Editing a nanobody against YojE

The starting design was a nanobody of 114 residues, modelled against a mostly helical surface of YojE. The target chain shown may be just one domain of that protein, and both chains are numbered sequentially, without an antibody numbering scheme.

The target sequence: MTSVNELAAAYRSLWKNRQLDVDDMSSLHEAIRDDLLDARTHPRARKSLHQKYVLAVERILESAVRHDHQLQLISLHTKKLRELIQNEGRNHS

The starting nanobody: QVQLVESGGGLVQAEGSLRLSCLVSGDISSDSSLGWYRQAPGKQREFVARINSDGKLRYADSVRGRFTISKDNSKKTLYLQMGSLQPEDTAVYYCRLSSYGIYWGQGTQVTVSS

The nanobody touched the target with all of its CDR loops. From CDR1, D31 formed salt bridges with target R33 and K80. CDR2 lay along target S26 and E30 and reached an acidic loop containing D21, D23 and D24. From CDR3, R96 and S98 met target D34, Y100 rested against N87, and I102 covered L37 and A39.

All structures and binding outcomes here were computed, and none was measured. Each trial edited the best design so far, which we will call the parent sequence, and was judged against it.

The first trial combined D31E, S53E and S98G. With these edits present, the binder's predicted hold on the target loosened sharply, and no reliable pose emerged. In the parent sequence, D31 had paired with target R33 and K80, S53 in CDR2 had hydrogen bonded to E30 and R33, and S98 to D34. The edits lengthened an acid, put another beside E30 and removed a hydroxyl, so the blame could not be assigned from this trial.

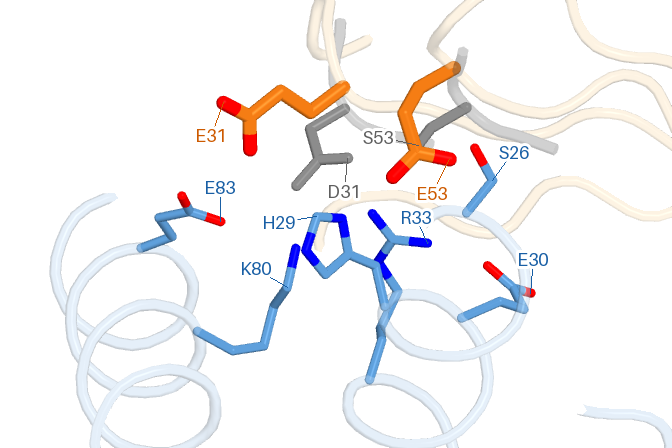
D31E and S53E near target E30, R33 and K80, with old side chains in gray, new ones in orange and target residues in blue. Throughout, dashed lines are the polar contacts of just the one model drawn; the discussion ignores those that don't recur across predictions.

Carrying R50A, in CDR2, the binder formed a far weaker predicted interaction than the parent sequence, with no dependable placement. R50 had only grazed target D21, S27 and E30, so direct contacts hardly explain the loss. Its positive charge may have suited these acidic surroundings, or its side chain may have supported the loop.

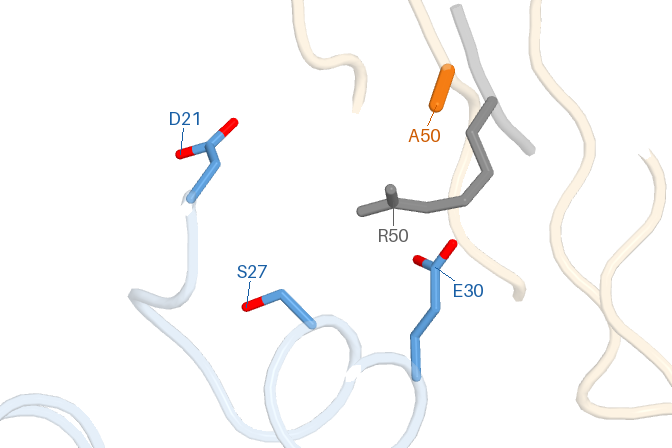
R50A with target D21, S27 and E30.

Y100Q, in CDR3, likely disfavored complex formation by a wide margin. The tyrosine had lain against target N87, and the glutamine variant could not be positioned with confidence. A flexible amide was perhaps a poor substitute for the ring's flat surface.

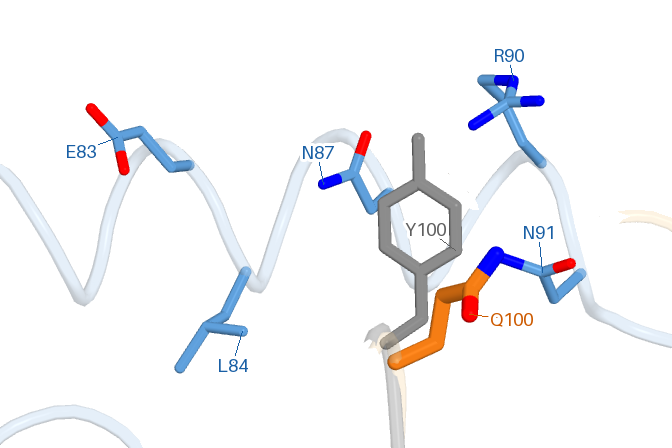
Y100Q near target L84, N87 and N91.

With N52G, S98P and Y100R together, the modelled association seemed to deteriorate badly, leaving no clear pose. Binder N52, in CDR2, had hydrogen bonded to target S26 and leaned on E30, while S98 had bonded to D34 and Y100 had met N87. Glycine loosens a backbone, proline restricts it and arginine adds charge. Any of these could have mattered.

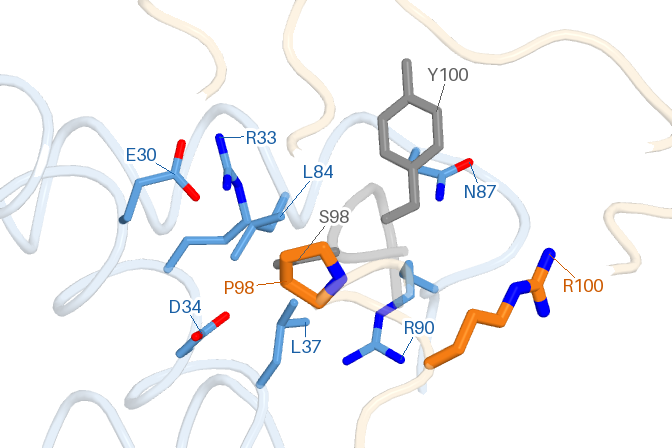
S98P and Y100R laid onto the earlier design's pose, near target D34, N87 and R90.

With N52I in place, the target was predicted to be engaged about as well as before, and the parent sequence stayed. Isoleucine gave up the hydrogen bond to target S26 and instead nestled against S26 and S27. Binder S53 lost its bonds to E30 and R58 its salt bridge to D24, but R50 gained a bridge to D21 and S33 made new contacts with E30 and R33. The gains and losses apparently balanced.

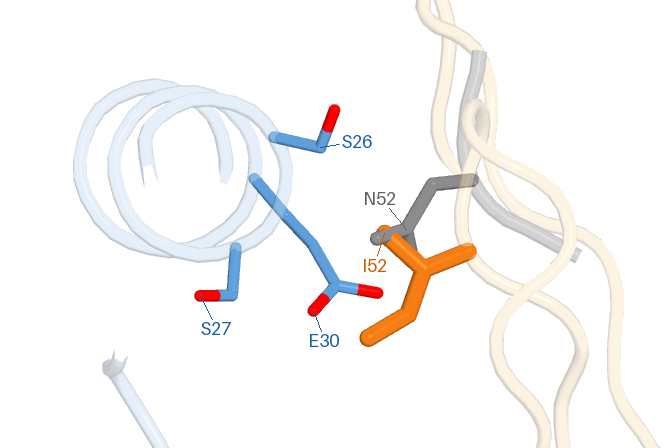
N52I with target S26, S27 and E30.

Given D54E, in CDR2, the binder was expected to bind the target less well. Aspartate had hydrogen bonded to target S26, which the longer glutamate merely brushed. Binder S53 also lost its bonds to E30, although R50 gained a salt bridge there and the S98 backbone bonded to R33. Since the charge was unchanged, side-chain length was the likely problem.

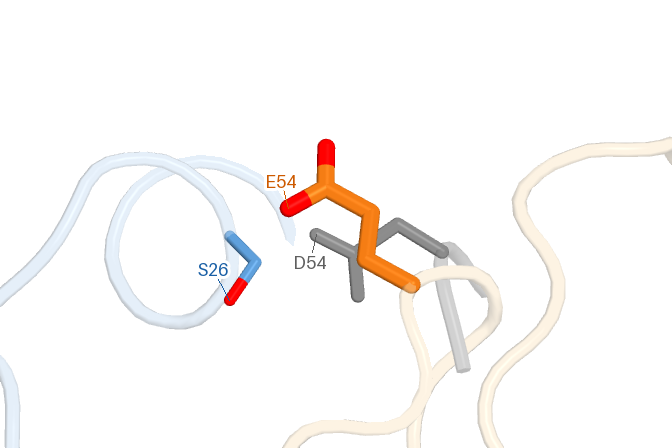
D54E beside target S26.

With S99R present in CDR3, the binder's predicted hold stayed about the same, and the edit was not kept. The serine had made only glancing contact with target R33, L37 and L84. The arginine came close to the like charge of target R90, and binder D31 lost its salt bridges to R33 and K80. The contacts do not explain why this cost so little.

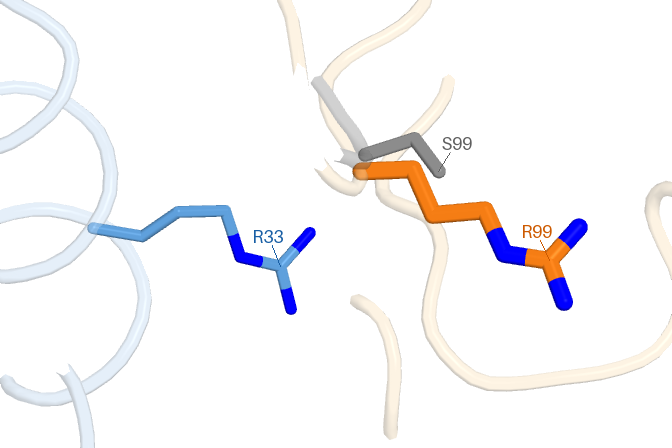
S99R with target R33.

Carrying R58P, the binder made a much weaker predicted interaction and had no trustworthy pose. From CDR2, R58 had formed salt bridges with target D21, D23 and D24 and a hydrogen bond with S27. Arginine's broad, positive tip suits such a cluster of acids. Proline offers none of that and may also have distorted the backbone.

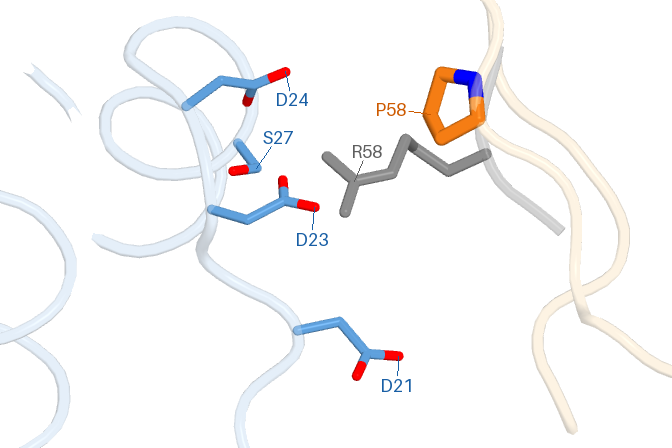
R58P facing target D21, D23, D24 and S27.

Y100K likely worked heavily against complex formation, and again the binder could not be reliably placed. The ring that had rested on target N87 gave way to a flexible, charged chain. Repulsion from target R90 is conceivable, but neutral glutamine had also fared badly, so charge cannot be the whole explanation.

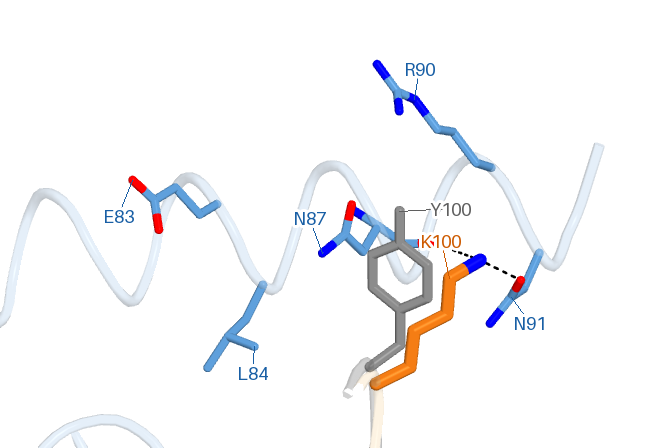
Y100K near target E83, N87 and R90.

With G101D, in CDR3, the computed association seemed to deteriorate greatly, and no convincing pose remained. The glycine had been only in light contact with target L37. One possibility is that a short, charged side chain sat poorly beside that leucine, though the old contact says little.

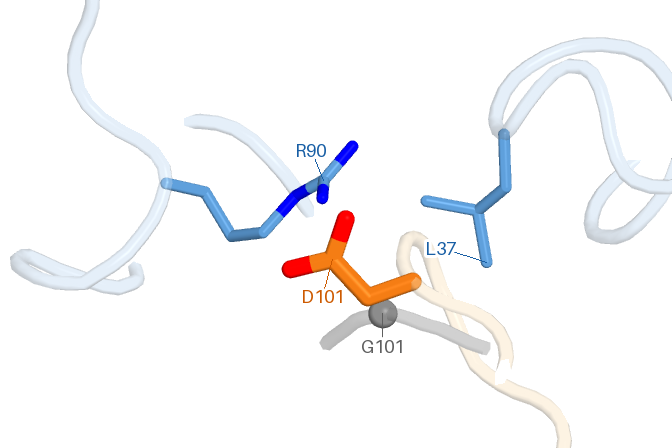
G101D laid onto the earlier design's pose, with target L37 and R90.

With S53E alone in place, the target was predicted to be engaged far worse, with no settled pose. The serine had hydrogen bonded to target E30 and R33. Glutamate might have paired with R33, but repulsion from E30 probably prevailed. This edit was thus enough to produce a loss like that of the first trial, which leaves the effects of D31E and S98G unknown.

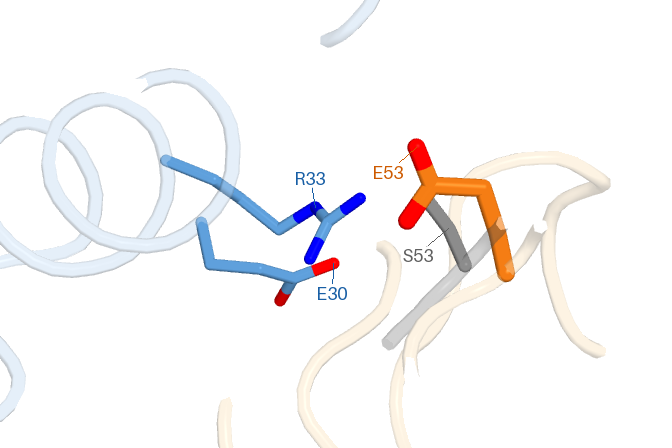
S53E laid onto the earlier design's pose, with target E30 and R33.

Given Y100N, the binder was expected to bind the target better, and this variant became the parent sequence. Asparagine still lay against target N87 and added a hydrogen bond to its backbone. Glutamine has the same amide on a longer arm, so the gain plausibly depended on exact reach. Tyrosine may have served adequately through packing, while the flexible chains found neither fit.

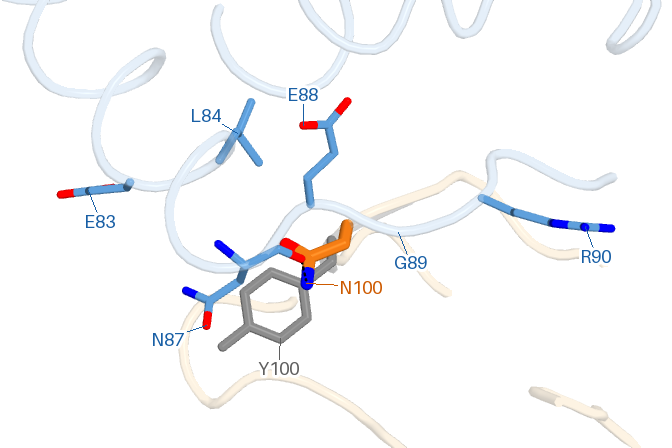
Y100N beside target N87, E88 and G89.

With N52R added to the new parent sequence, the predicted hold loosened drastically, and the pose became uncertain. The asparagine had sat against target S26 and E30, where a positive charge might look welcome. Since the compact isoleucine had been tolerated, arginine was perhaps too long for the space.

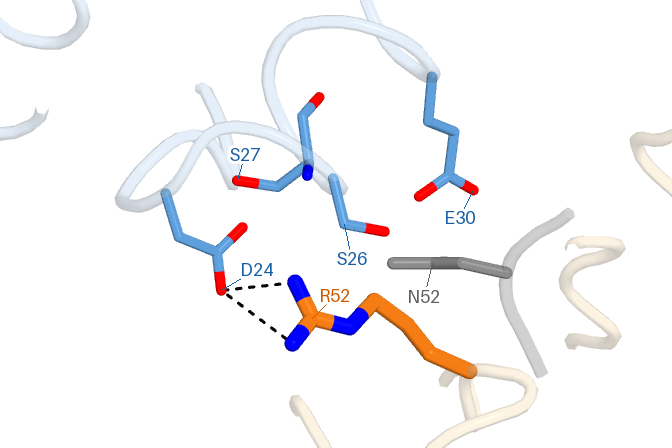
N52R near target D24, S26, S27 and E30.

Carrying R50S, S99P and N100G, the binder formed a far weaker predicted interaction, without a credible pose. R50 and S99 had touched the target only lightly, but N100 had bonded to the backbone of target N87. That amide was now gone, the CDR3 backbone was altered, and an arginine whose removal had already been costly was lost. Their shares cannot be separated.

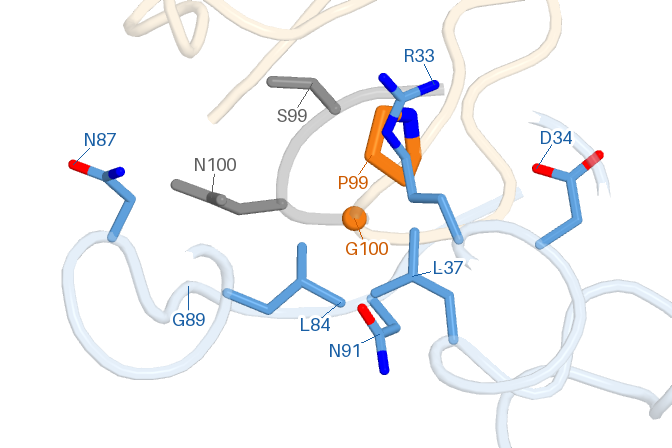
N100G and S99P laid onto the earlier design's pose, near target R33, L37 and N87.

D54E, tried now alongside N100, likely disfavored complex formation strongly. Aspartate had still been bonded to target S26, and this time glutamate left no reliable pose. The direction matched the earlier trial, again suggesting a need for the shorter acid, but the contacts do not explain the larger loss.

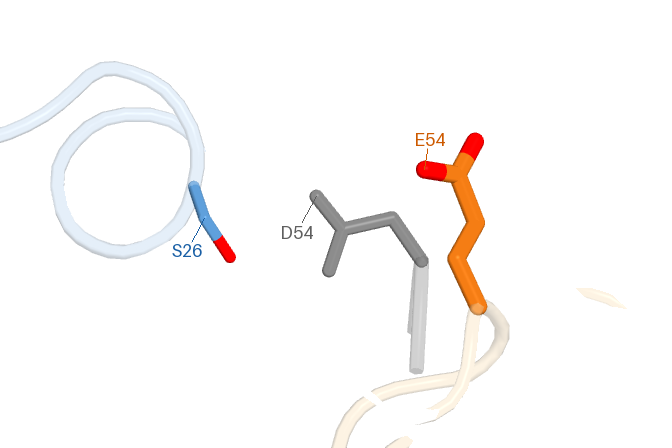
D54E laid onto the earlier design's pose, with target S26.

With S32N, S53Y and G101K, the modelled association seemed to improve, and all were carried into the parent sequence. Y53 gave up the serine's side-chain bonds to target E30 and R33, kept the backbone bond to E30, and laid its ring against S26 and H29. N32, in CDR1, only skimmed E30 and R33, and K101 just brushed L37, as glycine had. Binder D31 gained a hydrogen bond to H29, and S98 one to R33. The uncharged ring is an appealing explanation, since it adds surface without repelling E30, but none of these edits was tested alone.

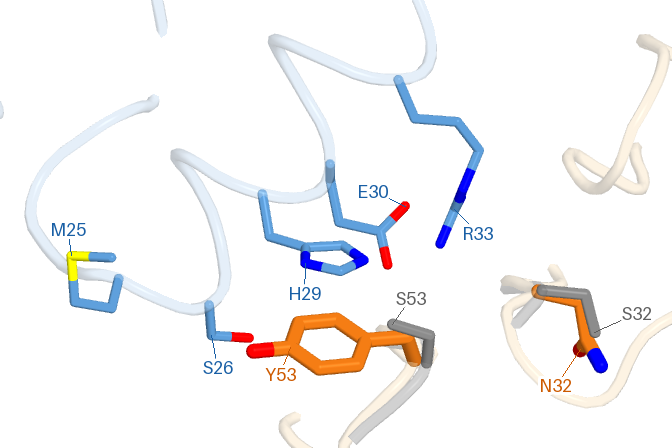
S53Y and S32N near target S26, H29, E30 and R33.

With D31N, R58H and Y103L in place, the target was predicted to be engaged far worse, and no firm pose was found. D31N removed the charge that had paired with target R33 and K80. R58H put a shorter, mostly neutral side chain opposite D21, D23 and D24. Y103, in CDR3, had made no consistent target contact. Lost salt bridges are a reasonable suspect, though no single edit can be blamed.

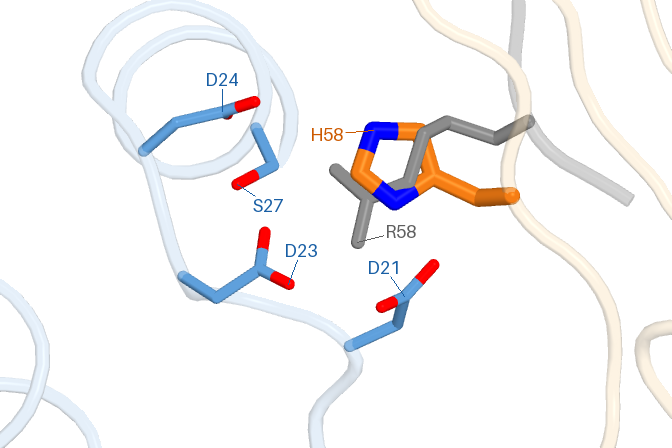
R58H facing target D21, D23, D24 and S27.

The best design overall therefore carried S32N, S53Y, Y100N and G101K. It was predicted to bind far better than the starting design, with moderate confidence in the interface. In this final model, N100 bonded to and rested on target N91, while binder S29 lay against N87.

The final nanobody: QVQLVESGGGLVQAEGSLRLSCLVSGDISSDNSLGWYRQAPGKQREFVARINYDGKLRYADSVRGRFTISKDNSKKTLYLQMGSLQPEDTAVYYCRLSSNKIYWGQGTQVTVSS

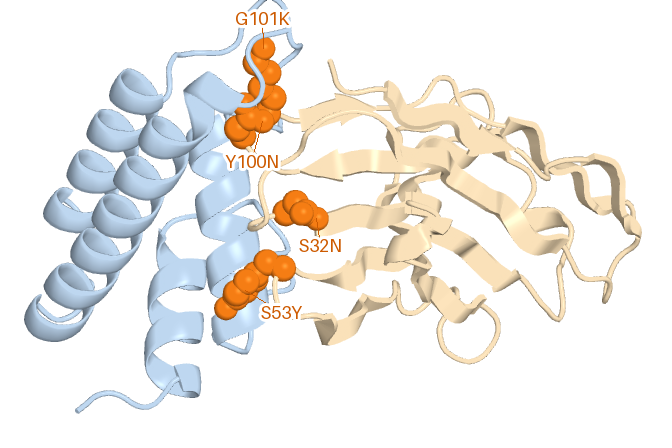
The whole final complex, with the target in pale blue, the binder in pale orange and side chains that differ from the start as orange spheres.

So what does this target want? The predictions favor positive charge facing its acids: binder R58 and K56 at the D21 to D24 loop, R96 at D34, and R50 kept despite its light contact. Binder D31 complemented target R33 and K80, although those salt bridges were lost in one variant at little predicted cost. Around target S26, H29 and E30, the predictions favor a compact residue at binder position 52, aspartate at 54, and an uncharged residue at 53, with tyrosine in the best design. In CDR3 they favor asparagine at 100, near target N87 and N91, while S98 supplied hydrogen bonds and I102 covered L37 and A39. They argue against glutamate at 53 or 54, arginine at 52, proline at 58, aspartate at 101, and glutamine or lysine at 100.